# Nanobody design against a Bacillaceae acylphosphatase

Target, acylphosphatase from Bacillaceae: MIAHIIATGKVQGVGFRFTVQQKAISFEITGWVKNLEDGSVEIEAEGTSEQLNIFIQSLKKELNPFVKIKDLHIEVKDVLKGYKKFRVLY

Starting nanobody (numbered sequentially along the chain): QVQLVESGGGLVQPGGSLRLSCAASGFTVSNYLMIWVRQAPGKGPEWIAYIIADVQTIRDDSTKGRFTISRDNAKNTLYLQMTSLKPEDTALYYCARVGSGFSYLKYRGPGTQVTVSS

This is the structural model for those sequences.
């Protein structure tokens, strides 16, 4: 399945995209992460329900002290896009 | 054995409230994407709410602000709090666990009927 996530708060310029990529790799999540012009971070993550649940929980708890997530907005899609890696996009 | 059992449905007047419960056994609800689906007569199934990683989402705009999904991990139970009920909310309501392979039809309860009528 696909989880499309928008993270708001202090999430740009604080190493968050790299942290997201490292967590995604550790949970075998594929997809991408990028900064948006409004200061939020957009994530598209592909995996099983269990993998996505653990991955998203890790985004909320295991962060460096400079990252402050205000809100997560999550849209779940019952499709596969067939991502092979987890990439940081610009 | 994975089991989901809904309760709390019934006949209610327009403007009324109901709290649906979904008791789970054979798995831990906090480890999965859990959803509420409703199916009205003559209509297809409709995802109305879901919870993943303690993040609640109300999917349907017509129920936004009226329905709330929640979870009690100690009781391994999912809830749907429904307020300001309308006749259009009349449906069979069931909870489901979204499993591997994107199917939720294998891991759902039998449902609980909600009828909103004067």
């Amino acid at each position: 399945m696909i989880a499309h996530i928008i993270a708001t708060g202090k999430v740009q310029g604080v190493g968050f995209r790299f942290t997201v990529q490292q967590k995604a790799i550790s949970f075998e999540i594929t997809g991408w992460v990028k900064n948006l012009e409004d200061g939020s971070v957009e994530i598209e993550a592909e995996g099983t329900s269990e993998q996505l649940n653990i991955f998203i929980q890790s985004l909320k708890k295991e962060l460096n002290p400079f990252v402050k997530i205000k809100d997560l907005h999550i849209e779940v899609k019952d499709v596969l896009k067939g991502y092979k890696k987890f990439r940081v996009l610009y | 054995q994975v089991q989901l059992v809904e309760s709390g449905g019934g006949l209610v007047q327009p403007g009324g409230s109901l709290r649906l419960s979904c008791a789970a056994s054979g798995f831990t609800v906090s480890n999965y994407l859990m959803i509420w689906v409703r199916q009205a007569p003559g209509k297809g199934p409709e995802w109305i709410a879901y919870i993943i990683a303690d993040v609640q989402t109300i999917r349907d705009d017509s129920t936004k602000g009226r329905f709330t999904i929640s979870r009690d991990n100690a009781k391994n139970t999912l809830y749907l709090q429904m307020t300001s009920l309308k006749p259009e909310d009349t449906a069979l309501y069931y909870c489901a666990r979204v499993g591997s392979g994107f199917s939720y039809l294998k891991y759902r309860g039998p449902g609980t009927q909600v009828t909103v009528s004067s």

All structures and binding outcomes here were computed predictions, and none was measured.

## Trial 1: S100Q

S100Q, in CDR3, was expected to leave affinity about the same. The binder's Ser100 had no consistent partner on the target. The longer glutamine reached target Thr48, but this contact apparently added little, and the starting design remained the reference.

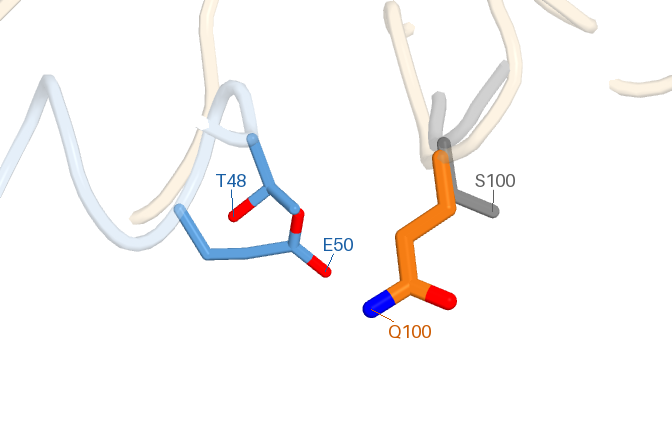
S100Q is shown beside target Thr48 and Glu50, with the old side chain gray, the new one orange and target residues blue. The close-ups each come from a single predicted structure, whose polar contacts are dashed; a bond that most other predictions lack is treated as absent in the text.

## Trial 2: N31D and L33P

Together, the CDR1 changes N31D and L33P were expected to enhance affinity. Binder Asn31 had only grazed target Ser49, Glu50 and Asn53, whereas Asp31 formed a backbone hydrogen bond with Asn53. Binder Leu33 had rested on target Met1 and Val76, with a backbone hydrogen bond to Ser49; Pro33 lay against Ser49 and Asn53 instead. Elsewhere, binder Ile52 lost contact with target Leu52 and Ile56, and binder Phe102 with target Met1.

Proline restricts the backbone and may have steadied the loop against the target's helix, but neither change could be credited alone. Both were carried forward in the new reference.

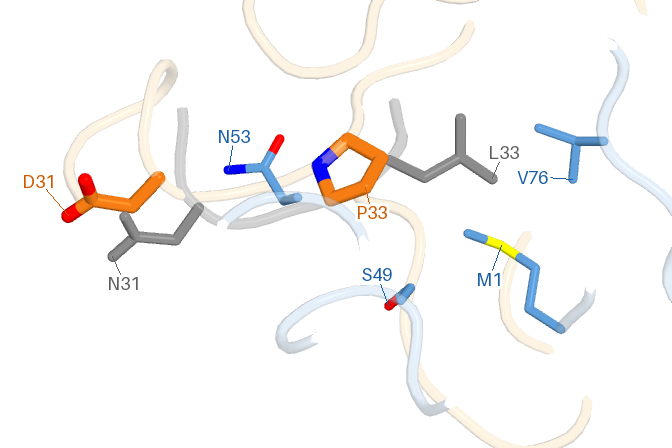
L33P and N31D are shown with target Met1, Ser49, Asn53 and Val76.

## Trial 3: T57Y

T57Y, in CDR2, was expected to reduce affinity greatly. Binder Thr57 had hydrogen-bonded to the backbone of Ile74, in a target strand, and the variant could not be placed reliably on the target. Tyrosine also has a hydroxyl, but probably held it too far out to keep that bond.

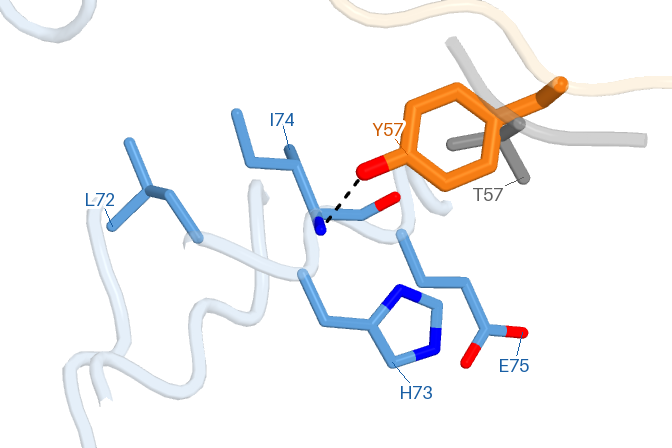
T57Y is shown with target Leu72, His73, Ile74 and Glu75.

## Trial 4: G99L

With G99L in CDR3, a large reduction in affinity was expected. Binder Gly99 had made a backbone hydrogen bond with target Ser49. Leu99 only brushed target Met1 and Ser49, and the nanobody shifted position, suggesting that the loop needed glycine's small size or flexibility.

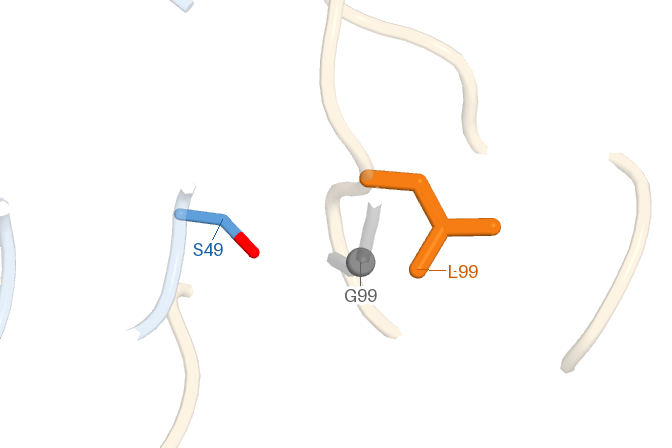
G99L appears beside target Ser49.

## Trial 5: Y50R

The CDR2 change Y50R was expected to reduce affinity sharply. Binder Tyr50 had hydrogen-bonded to the backbone of target Ile74 and Val76 while lying against Val76. With arginine, no dependable complex emerged. Its flexible, charged chain was probably a poor substitute for a rigid ring holding a hydroxyl against the strand.

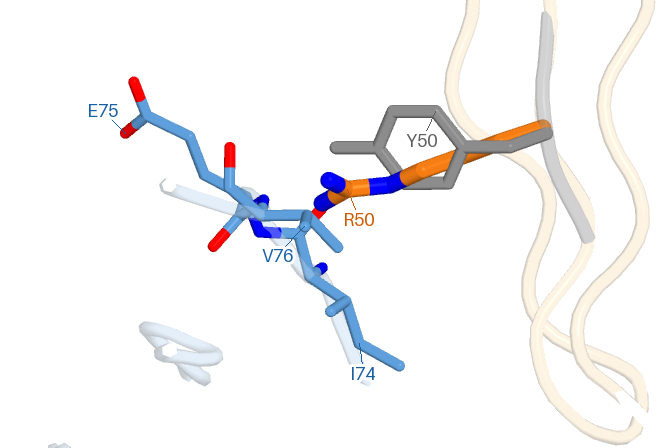
Y50R is overlaid on the earlier design's pose, with target Ile74, Glu75 and Val76.

## Trial 6: A53L

A53L, in CDR2, was expected to reduce affinity by a wide margin. Binder Ala53 had nestled against Ile56 and Gln57 of the target's helix, with backbone hydrogen bonds to Asn53 and Lys60. The variant's placement was uncertain; leucine was probably too large for so close an approach.

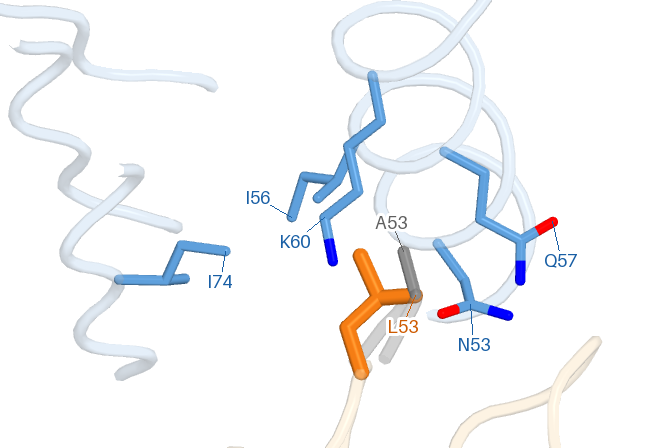
A53L is shown among target Asn53, Ile56, Gln57, Lys60 and Ile74.

## Trial 7: S103N and Y104R

The CDR3 pair S103N and Y104R was expected to reduce affinity severely. Binder Ser103 had made only glancing contact with target Asp78, and binder Tyr104 had no regular partner, yet the variant had no clear binding mode. These sparse contacts did not explain the loss, and neither change could be singled out.

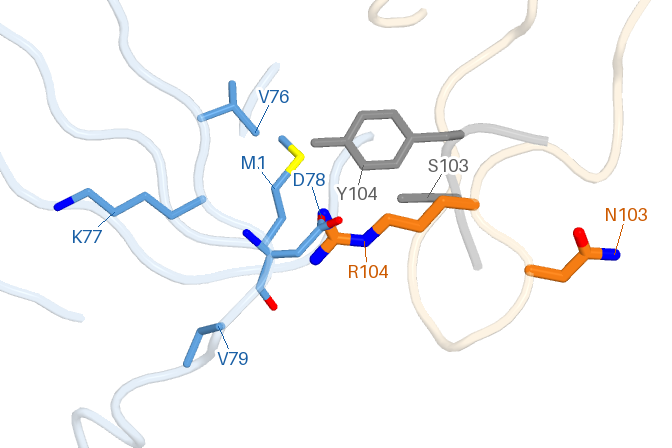
Y104R and S103N are overlaid on the earlier pose, with target Met1 and Val76 through Val79.

## Trial 8: T57D and S103K

Combining T57D in CDR2 with S103K in CDR3 was expected to reduce affinity greatly. In the reference, binder Thr57 bonded to the backbone of target Ile74, and binder Ser103 skimmed target Asp78. The variant yielded no trustworthy complex. Charged aspartate cannot donate a hydrogen bond as threonine does, which may have mattered, although the lysine could also have contributed.

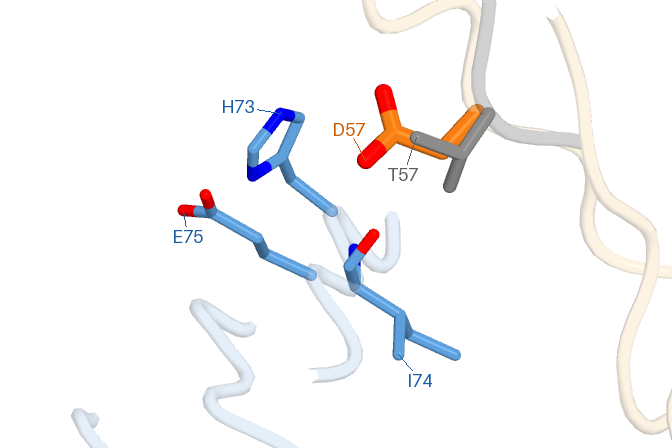
T57D is shown with target His73, Ile74 and Glu75.

## Trial 9: I52E and G99Q

A steep reduction in affinity was expected from I52E in CDR2 together with G99Q in CDR3. Binder Ile52 had leaned on target Ile74, and binder Gly99 had its backbone bond to target Ser49. The variant's position was unresolved. A charge beside a nonpolar surface, added bulk in place of glycine, or both could have been responsible.

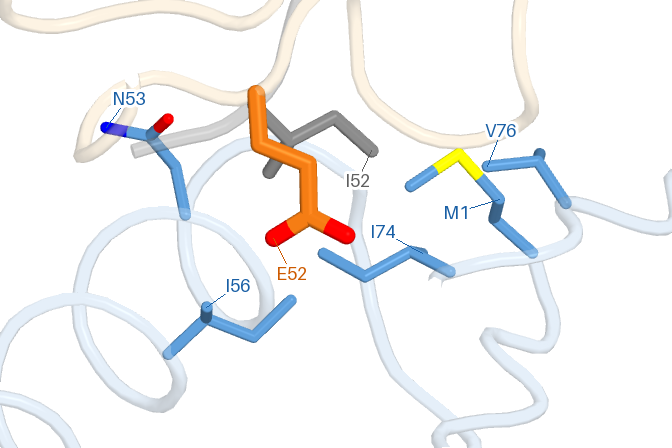
I52E is overlaid on the earlier pose, with target Met1, Asn53, Ile56, Ile74 and Val76.

## Trial 10: Y50I

Y50I, in CDR2, was expected to reduce affinity heavily, and no reliable arrangement was found. Isoleucine remained hydrophobic but lacked the hydroxyl that linked binder Tyr50 to the backbone of target Ile74 and Val76. Taken with Y50R, this suggested that neither nonpolar bulk nor hydrogen-bonding ability was enough without tyrosine's shape.

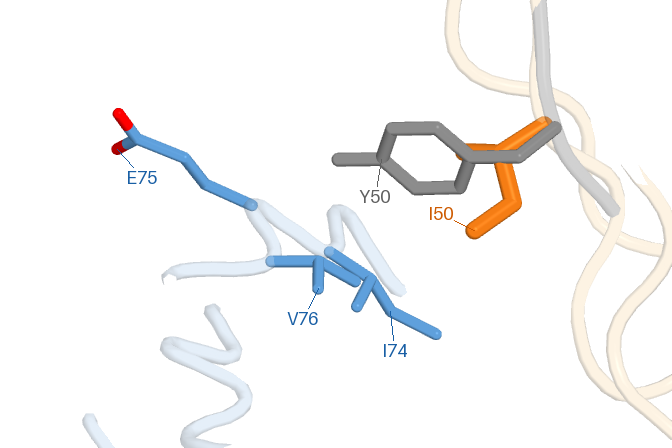
Y50I is superimposed on the earlier pose beside target Ile74, Glu75 and Val76.

## Trial 11: T57K

For T57K in CDR2, the expectation was greatly reduced affinity. No convincing complex formed once lysine replaced the binder threonine that bonded to target Ile74. Aromatic, acidic and basic replacements had all fared badly, the acidic one alongside another change, which pointed to a need for a short side chain bearing a hydroxyl.

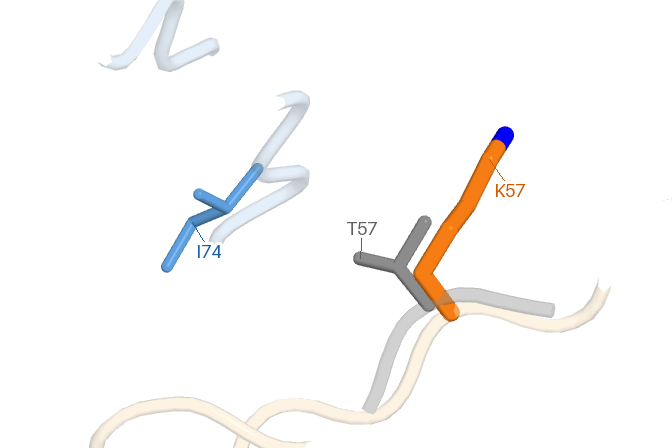
T57K appears next to target Ile74.

## Trial 12: D54E

The CDR2 change D54E was expected to reduce affinity sharply. Binder Asp54 had only marginal contact with target Lys60. Glutamate kept the charge and added just one methylene group, yet the variant could not be positioned with confidence. The contacts did not account for this; an effect on loop shape was one possibility.

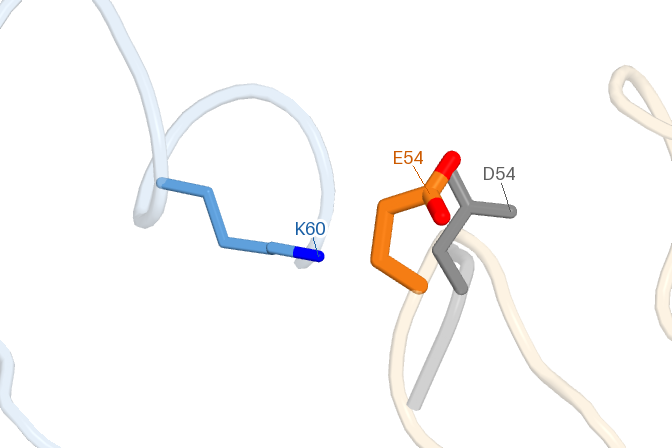
D54E is overlaid on the earlier pose, near target Lys60.

## Trial 13: P33S

P33S, in CDR1, was expected to reduce affinity severely. Binder Pro33 had sat against target Ser49 and Asn53, and serine left the binding mode uncertain. Both leucine and proline had supported an interface here, so the small, polar serine may have offered too little nonpolar surface, besides loosening the loop.

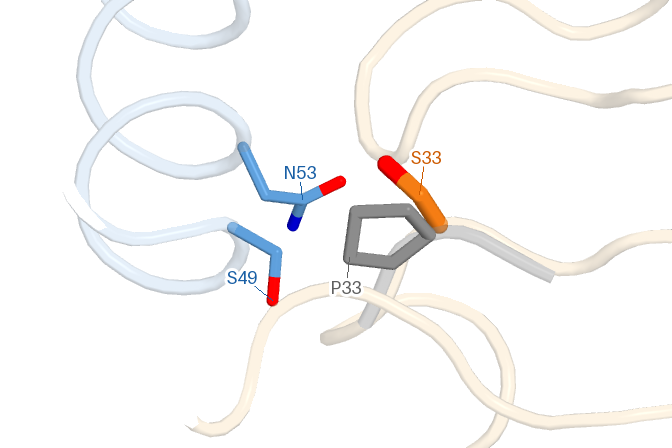
P33S is superimposed on the earlier pose, with target Ser49 and Asn53.

## Trial 14: Y32R and V55W

Y32R in CDR1 and V55W in CDR2 were jointly expected to reduce affinity greatly. Binder Tyr32 had rested against target Glu50, and binder Val55 against target Leu72 and Ile74. No credible complex emerged, even though arginine could in principle pair with Glu50. Losing the ring or crowding the strand with tryptophan were both plausible causes.

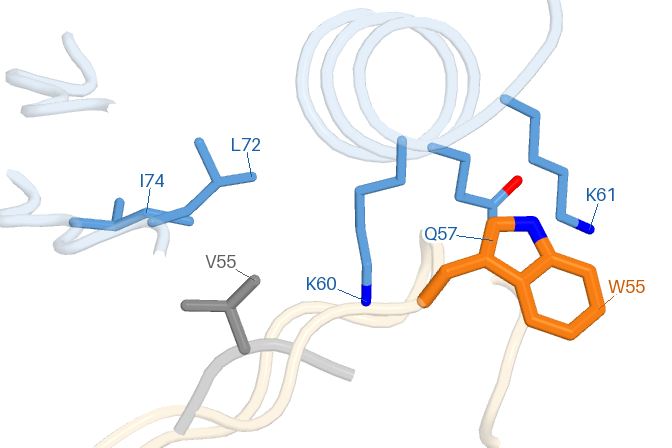
V55W is overlaid on the earlier pose, with target Gln57, Lys60, Lys61, Leu72 and Ile74.

## Trial 15: F102L

F102L, in CDR3, was expected to enhance affinity greatly. Binder Phe102 had no lasting target contact in the reference. Leu102 settled against target Val76 and made a backbone hydrogen bond with Asp78, and neighbouring binder Ser103 gained its own backbone bond to Asp78. The smaller, branched side chain seemingly fitted better and let CDR3 lie along the target's loop. The change was carried forward with N31D and L33P as the new reference.

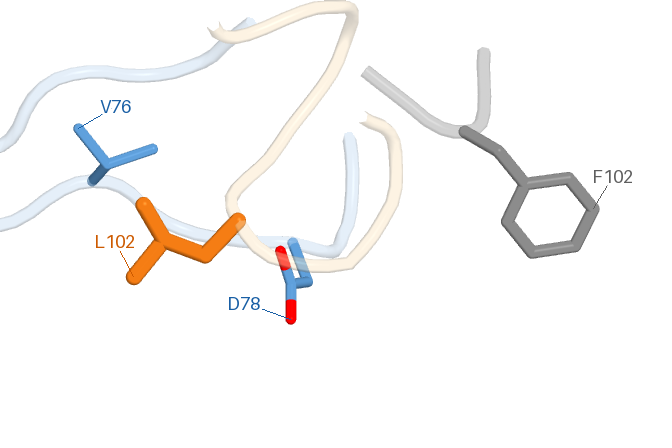
F102L is shown with target Val76 and Asp78, with the old binder overlaid on the new pose.

## Trial 16: Y32D

Against this reference, Y32D in CDR1 was expected to reduce affinity heavily. Binder Tyr32 had lain on target Glu50, whereas Asp32 scarcely reached target Asn53, and the nanobody moved. Binder Tyr50 and Ile52 gained contact with target Met1, and binder Ala53 with target Asn53. However, binder Ser30 lost its bond to that asparagine, and both Tyr50's bond and Ile52's contact with target Ile74 disappeared. Removing the ring and placing a negative charge near Glu50 may have unsettled both loops.

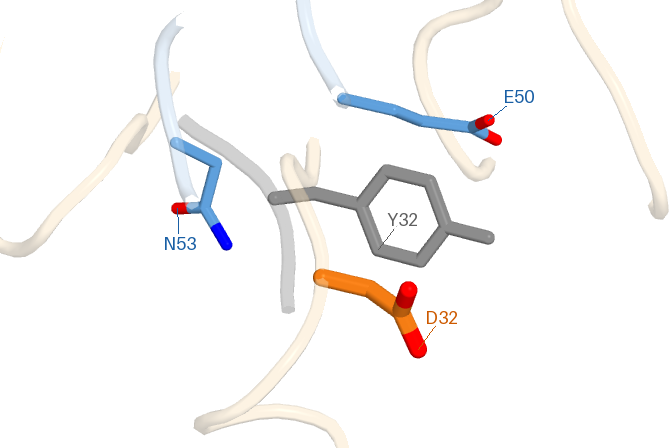
Y32D is shown with target Glu50 and Asn53.

## Trial 17: D31Y

A large reduction in affinity was expected for D31Y in CDR1. Binder Asp31 had formed a backbone hydrogen bond with target Asn53, and the tyrosine variant had no well-defined placement. A backbone bond alone did not explain this, though the tolerance of asparagine and aspartate suggested a preference for compact polar residues.

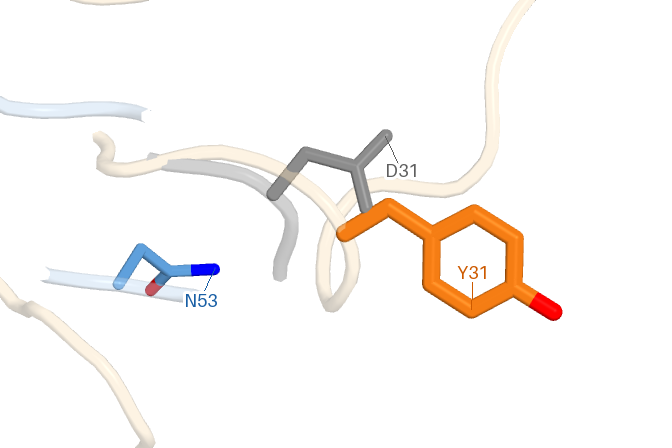
D31Y appears beside target Asn53.

## Trial 18: I52W

I52W, in CDR2, was expected to reduce affinity sharply. Binder Ile52 had touched both Asn53 in the target's helix and Ile74 in its strand. The variant could not be seated reliably, probably because tryptophan was too bulky for the space between them, and the reference was retained.

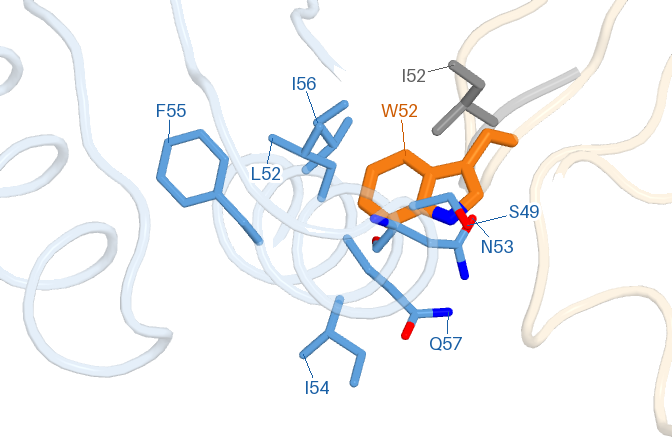
I52W is overlaid on the earlier pose, with target Ser49 and Leu52 through Gln57.

## The final design

The best design came from trial 15 and carried N31D, L33P and F102L. Together these were expected to enhance affinity greatly over the start, and the interface was predicted with confidence.

Final sequence: QVQLVESGGGLVQPGGSLRLSCAASGFTVSDYPMIWVRQAPGKGPEWIAYIIADVQTIRDDSTKGRFTISRDNAKNTLYLQMTSLKPEDTALYYCARVGSGLSYLKYRGPGTQVTVSS

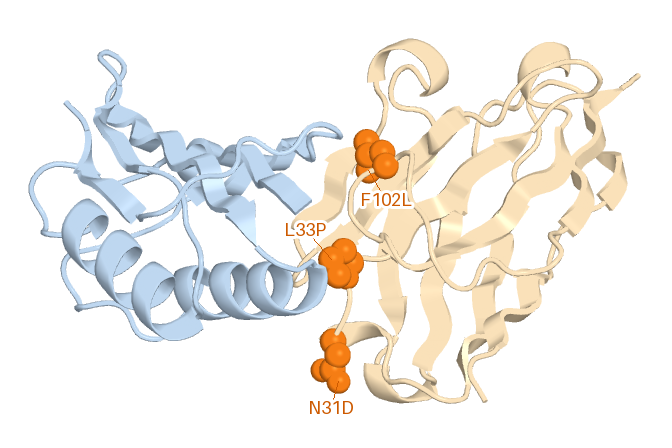
The whole final complex is shown with the target pale blue, the binder pale orange and side chains that differ from the start as orange spheres.

## What this target wants from a binder

The predictions favored a closely fitted CDR2 spanning the target's helix and strand. Binder Tyr50 and Thr57 supplied hydroxyls to the strand backbone at Ile74, with Tyr50 also engaging Val76. Moderately sized hydrophobic residues, binder Ile52 and Val55, covered target Ile74, while the small binder Ala53 fitted against the helix.

On the binder's CDR1, the favored combination was a compact Asp31, an aromatic Tyr32 against target Glu50, and Pro33 against target Ser49 and Asn53; binder Ser30 and Asp31 made backbone bonds to that same asparagine. In CDR3, the predictions favored keeping Gly99 next to Val98, which made a backbone bond to target Ser49. They also favored binder Leu102 on target Val76, with both Leu102 and Ser103 bonding to target Asp78.

The predictions disfavored extra bulk at binder positions 31, 52, 53 and 99, loss of the precisely placed hydroxyls at 50 and 57, aspartate at 32 and serine at 33. Even D54E and the S103N and Y104R pair were expected to reduce affinity greatly, so having little contact with the target did not make a position safe to change.